# Substitutions in a minibinder against a bacterial DUF4180 domain-containing protein

Target sequence: MQVQVIGDHRVLVLPRTGPSLGASEANDLVGDAWGYDASVVAVPVERLDPAFFQLSSGVAGEITQKLVNYRLHLAVVGDVSEHVAASDALRAFVVESNRGRHVWFVADDDELTERLAG

Starting minibinder, 85 residues: MSREAIERKIRYAKALAKKYGVKIETEEVVDEPNEPGVLFVIIRHGAKSLMVIFIGQGAWVYYLDDETGEAEIFPYTYEEVEALA

The site on the DUF4180 protein comprised two largely helical stretches, Gln54 to Asn69 and Ala86 to His102. The binder laid five strands and their loops across them, meeting the target's hydrophobic Leu55 and Phe93, polar Ser56 and Ser87, and charged Glu96 and Arg99. All structures and binding changes described here were predicted by computation, not measured. Each design was built on and compared with the current lead, initially the starting sequence.

## Lysine in place of Glu35

With lysine in place of Glu35, predicted binding was far weaker. From a binder loop, the glutamate had hydrogen-bonded to the target's Ser56 side chain and the backbone of Leu55 and Ser56. Lysine bonded instead to the backbone of target Ala86, probably because its amine could not replace a hydrogen-bond acceptor.

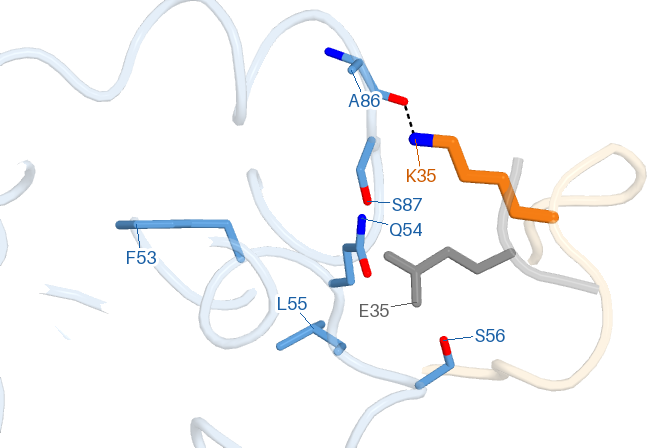
Lysine (orange) in place of Glu35 (gray), with target residues including Leu55, Ser56 and Ala86 in blue. Throughout, dashed lines are the polar contacts of just the one model drawn; the text follows the consensus of the predictions, so the two can differ.

## Leucine in place of Tyr62

Leucine in place of Tyr62, on the fourth strand, ranked far lower. The tyrosine had hydrogen-bonded to target Thr64 and rested against Phe93. Leucine could not be placed reliably, so lost aromatic packing remained only a plausible explanation.

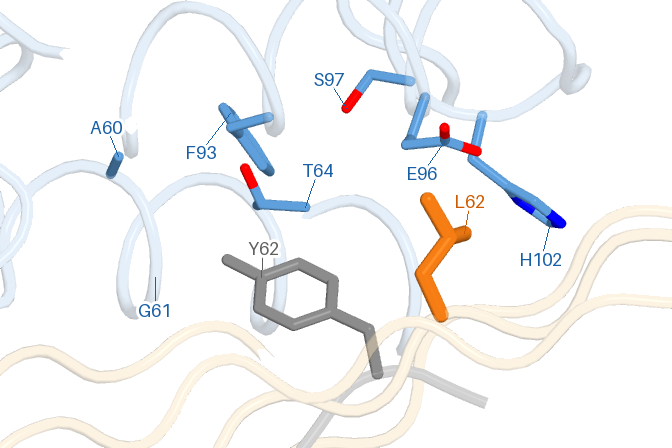
Leucine in place of Tyr62, with target Thr64 and Phe93.

## Histidine in place of Asp66, leucine in place of Ile73

Histidine in place of Asp66, together with leucine in place of Ile73, came out behind in the prediction. In the loop, histidine traded a salt bridge with target Arg99 for packing and a hydrogen bond to its backbone. On the fifth strand, leucine still touched target Thr64 and Gln65, but lost the Val68 contact and the hydrogen bond to Gln65. Either substitution could have been responsible.

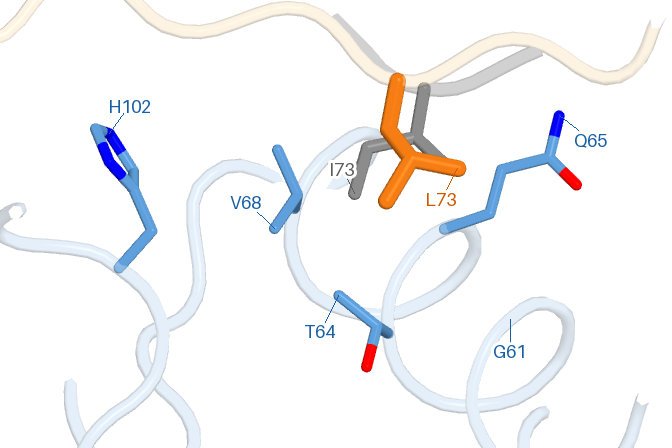
Leucine in place of Ile73, with target Thr64, Gln65 and Val68.

## Tryptophan in place of Glu32, leucine in place of Arg44

Tryptophan in place of Glu32 and leucine in place of Arg44 were jointly predicted to weaken binding greatly. On the first strand, the glutamate had hydrogen-bonded to target Ser87 and the backbone of Asp88 and Ala89; on the second, the arginine had paired with target Glu96. Neither replacement had the chemistry to reproduce these bonds, although their modelled positions were uncertain and their effects inseparable.

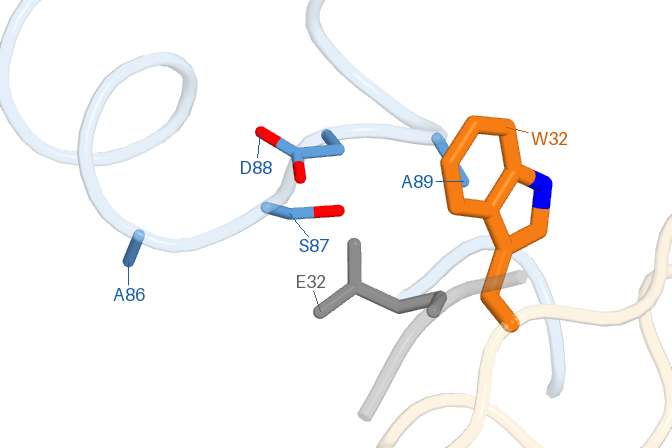
Tryptophan in place of Glu32, with target Ser87, Asp88 and Ala89.

## Glutamine in place of Gly46

Glutamine in place of Gly46 left the ranking about the same. This loop glycine had only grazed target Arg99, and the added side chain found no lasting partner on the target.

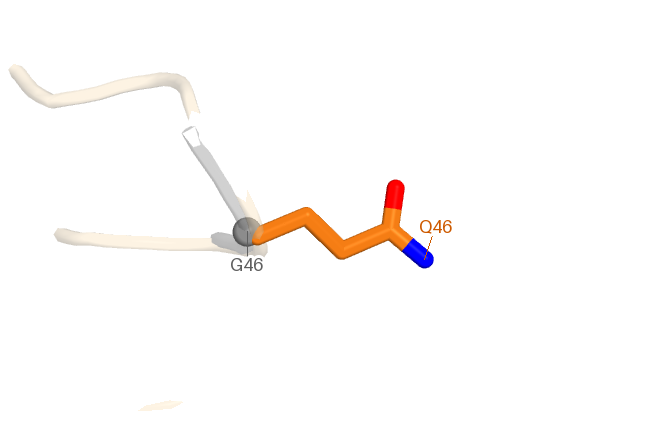
Glutamine in place of Gly46, with no target residue near enough to draw.

## Threonine in place of Trp60

Threonine in place of Trp60 was expected to hurt severely. From the fourth strand, the indole had covered target Gly61, Glu62 and Gln65, whereas threonine made no persistent contact. A broad ring probably suited the helix surface left open by the glycine.

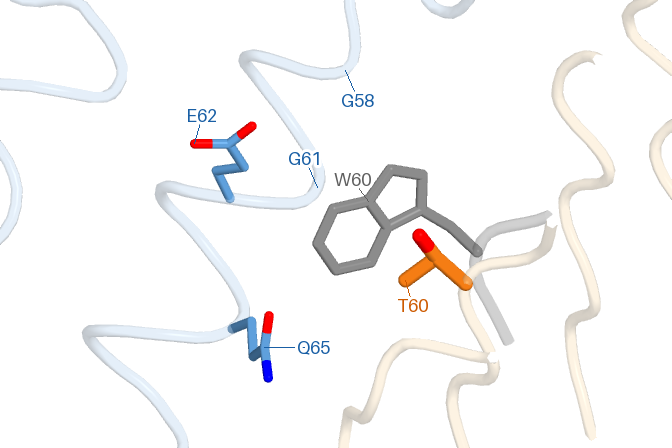
Threonine in place of Trp60, with target Gly61, Glu62 and Gln65.

## Glutamine in place of Glu35

The design with glutamine in place of Glu35 ranked lower. The amide kept the hydrogen bonds to target Ser56 but lost that to the Leu55 backbone. Since the two side chains are similar in shape, the result suggested that a carboxylate was the better acceptor here.

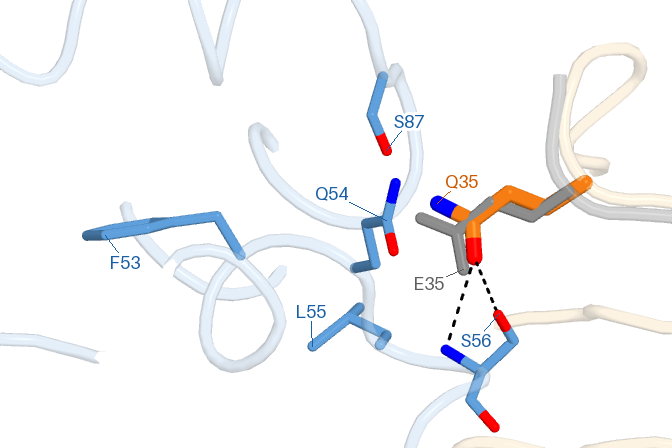
Glutamine in place of Glu35, with target Gln54, Leu55 and Ser56.

## Glutamine in place of Glu35, histidine in place of Ser49

When glutamine in place of Glu35 was combined with histidine in place of Ser49, predicted binding roughly matched the current lead. On the third strand, histidine preserved the hydrogen bond to target Glu96 and added packing against it. Glutamine now also bonded to the target's Leu55 backbone and Ser87. Histidine thus appeared to offset the glutamine's cost, but the pair was not retained.

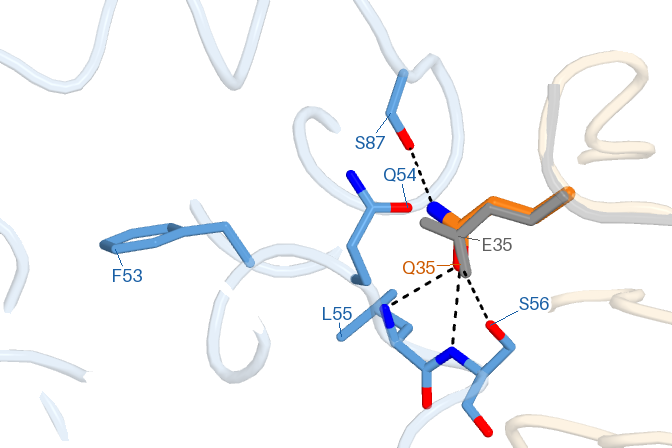
Glutamine in place of Glu35, with target Leu55, Ser56 and Ser87.

## Valine in place of Ile24

Valine in place of Ile24 came out about level in the prediction. Neither residue engaged the target consistently from this loop position.

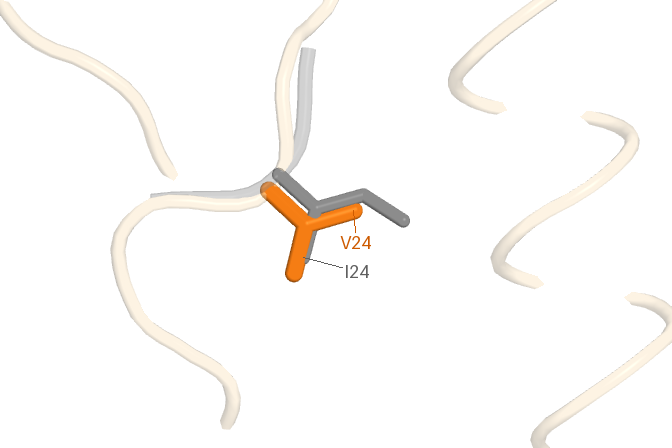
Valine in place of Ile24, with no target residue within drawing range.

## Valine in place of Phe40

Valine in place of Phe40 was predicted to strengthen binding, and this design became the current lead. On the second strand, the ring had lain against target Ala92 and Phe93; valine met Ala89 instead. Binder Asp66 gained a salt bridge with target Arg101, while binder Glu67 and Ile73 lost backbone hydrogen bonds. A compact, β-branched residue may have suited the strand and fitted more easily against the helix.

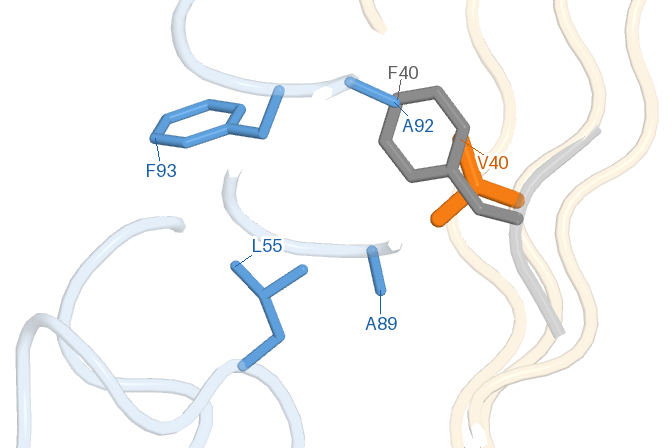
Valine in place of Phe40, with target Ala89, Ala92 and Phe93.

## Leucine in place of Arg44

On its own, leucine in place of Arg44 came out behind in the prediction. The salt bridge with target Glu96 disappeared, and leucine scarcely reached that residue or Arg99. The charge pair was apparently worth more than any relief of repulsion from target Arg99.

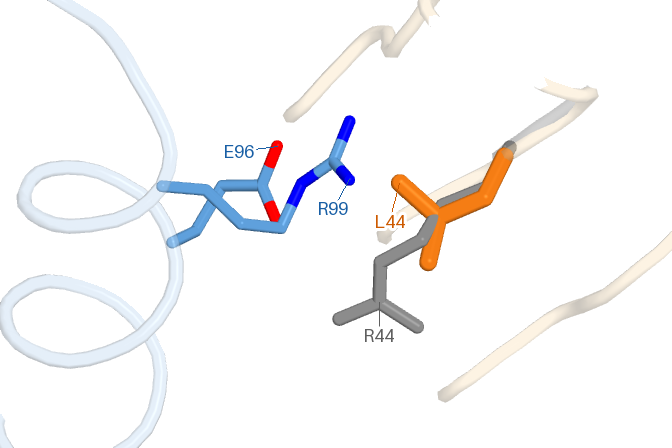
Leucine in place of Arg44, with target Glu96 and Arg99.

## Phenylalanine in place of Leu64, arginine in place of Phe74

The design with phenylalanine in place of Leu64 and arginine in place of Phe74 ranked higher, and both substitutions joined Val40 in the current lead. The fourth-strand leucine had by then only brushed target Glu96, Gly100 and His102, whereas phenylalanine packed against His102. Binder position 74, on the fifth strand, stayed in marginal contact with target Gln65. Binder Ile73 regained its backbone hydrogen bond, and Asp66 lost its bridge to target Arg101. Ring packing offered a plausible explanation, but neither substitution was tested alone.

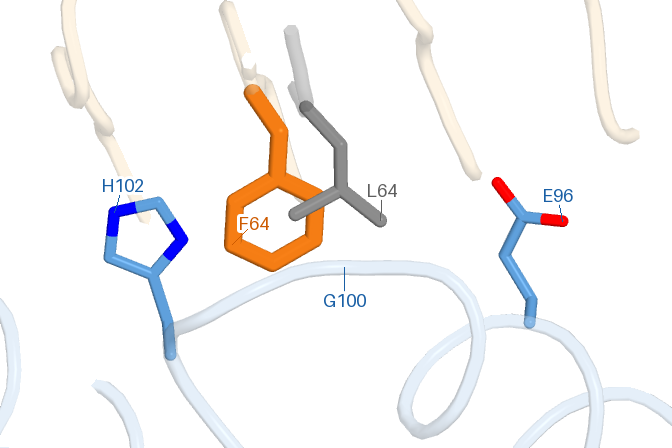
Phenylalanine in place of Leu64, with target Glu96, Gly100 and His102.

## Histidine in place of Ile55

Predicted binding hardly changed with histidine in place of Ile55. Both side chains rested on target Ser56 from the third strand, suggesting that this contact did not require an aliphatic residue.

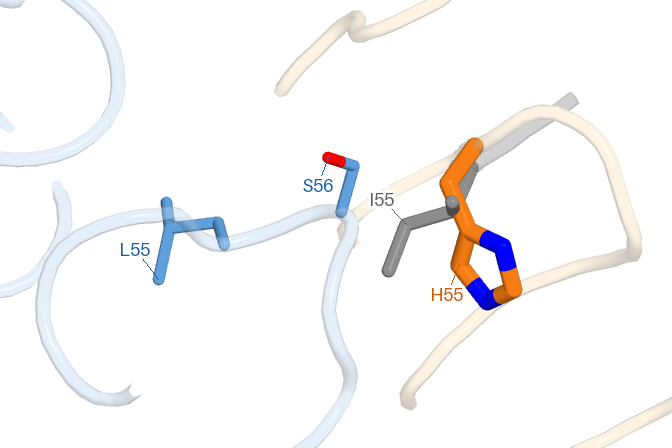
Histidine in place of Ile55, with target Leu55 and Ser56.

## Phenylalanine in place of Tyr62

Phenylalanine in place of Tyr62 was expected neither to help nor to hurt. The hydrogen bond to target Thr64 was lost, while packing against Phe93 persisted. Set beside the earlier leucine result, this implied that the ring mattered more than the hydroxyl.

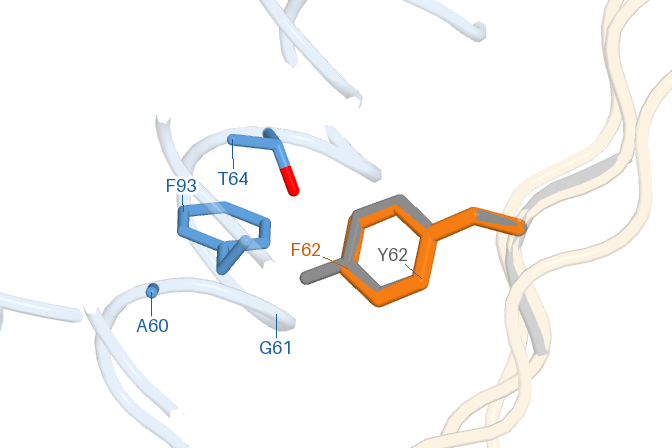
Phenylalanine in place of Tyr62, with target Thr64 and Phe93.

## Valine in place of Ile55, alanine in place of Asp66

Valine in place of Ile55, with alanine in place of Asp66, ranked alongside the current lead. Valine maintained the contact with target Ser56. The aspartate's hydrogen bond to target Arg101 ran through the binder backbone, so alanine could make it too.

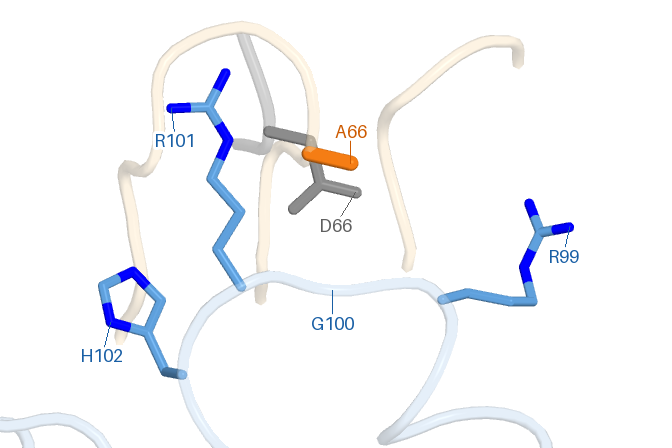
Alanine in place of Asp66, with target Arg99 and Arg101.

## Tyrosine in place of Val38, asparagine in place of Ile55

Tyrosine in place of Val38 and asparagine in place of Ile55 together came out far behind in the prediction. On the second strand, tyrosine extended valine's contact with target Ser56 to Leu55 and Ala89, and asparagine added a bond to the Ser56 backbone. However, binder Glu35 lost its bond to target Leu55, and binder Glu32 its packing against target Ala89. The new residues may have disturbed these glutamates, although neither could be singled out.

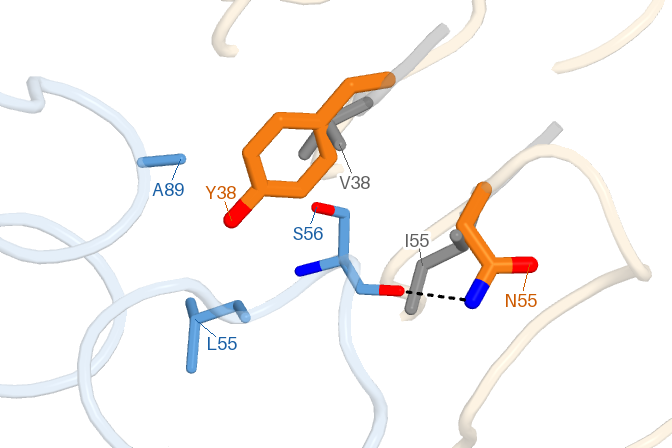
Tyrosine in place of Val38 and asparagine in place of Ile55, with target Leu55, Ser56 and Ala89.

## Aspartate in place of Glu32, tyrosine in place of Phe64

With aspartate in place of Glu32 and tyrosine in place of Phe64, predicted binding was essentially unchanged. The shorter carboxylate still bonded to target Ser87 and the backbone of Asp88 and Ala89, while tyrosine kept a ring against target His102.

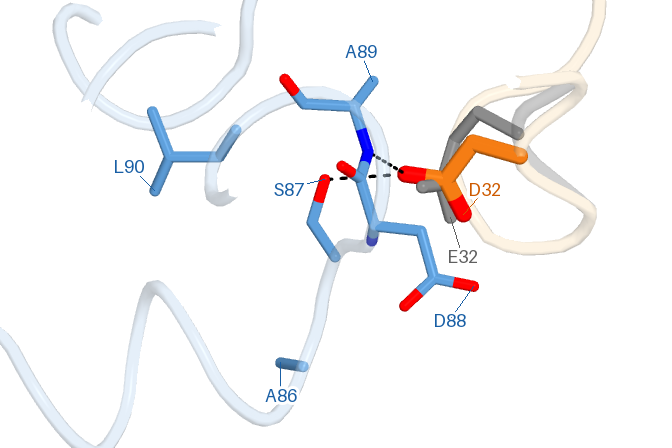
Aspartate in place of Glu32, with target Ser87, Asp88 and Ala89.

## Lysine in place of Arg74

Lysine in place of Arg74 made little difference to the ranking. It conserved the positive charge and, like arginine, only skimmed target Gln65.

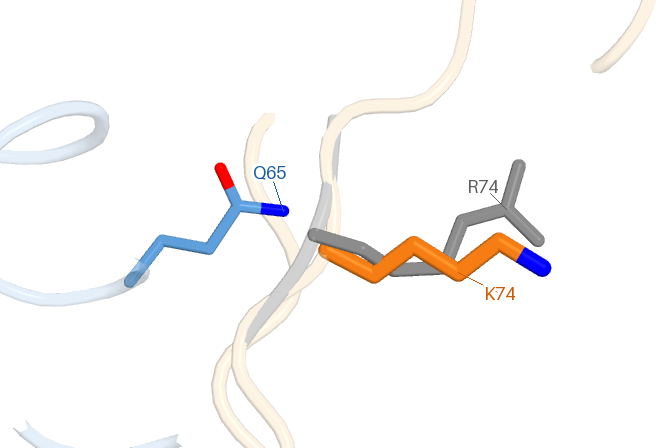
Lysine in place of Arg74, with target Gln65.

## The final design and what the predictions favored

The best design carried valine in place of Phe40, phenylalanine in place of Leu64 and arginine in place of Phe74. It ranked far higher than the start, and its interface was predicted with confidence.

Final sequence: MSREAIERKIRYAKALAKKYGVKIETEEVVDEPNEPGVLVVIIRHGAKSLMVIFIGQGAWVYYFDDETGEAEIRPYTYEEVEALA

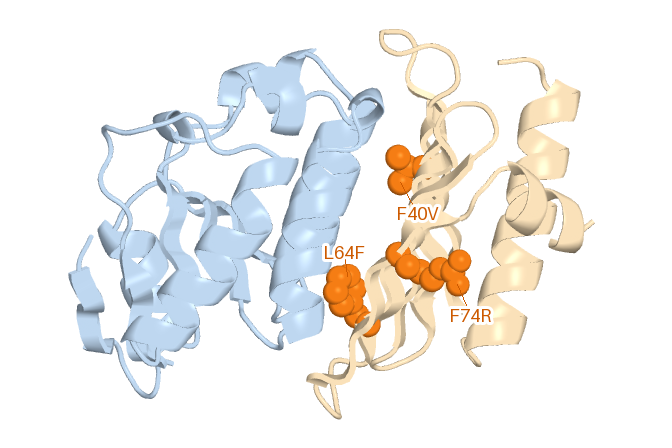
The final complex, with the target pale blue, the binder pale orange and the side chains of binder Val40, Phe64 and Arg74 as orange spheres.

The predictions favored carboxylates at binder positions 32 and 35, accepting hydrogen bonds around target Ser87 and Ser56 respectively, and arginine at 44 opposite target Glu96. They also favored aromatic packing: tryptophan at 60 over target Gly61, and tyrosine or phenylalanine at 62 against target Phe93. A ring at 64 beside target His102 was favored in combination with a basic residue at 74, while valine was preferred to phenylalanine at 40. Binder Met51 and Ile53 also packed against target Phe93 but were never varied.

Binder positions 24, 46, 55 and 66 tolerated some substitutions without predicted gain. The changes to avoid were charge reversal at 35, loss of the ring at 60 or 62, and loss of the salt bridge at 44. Bulky residues at 32 or 38 and leucine at 73 were also suspect, although each was disfavored only as part of a pair.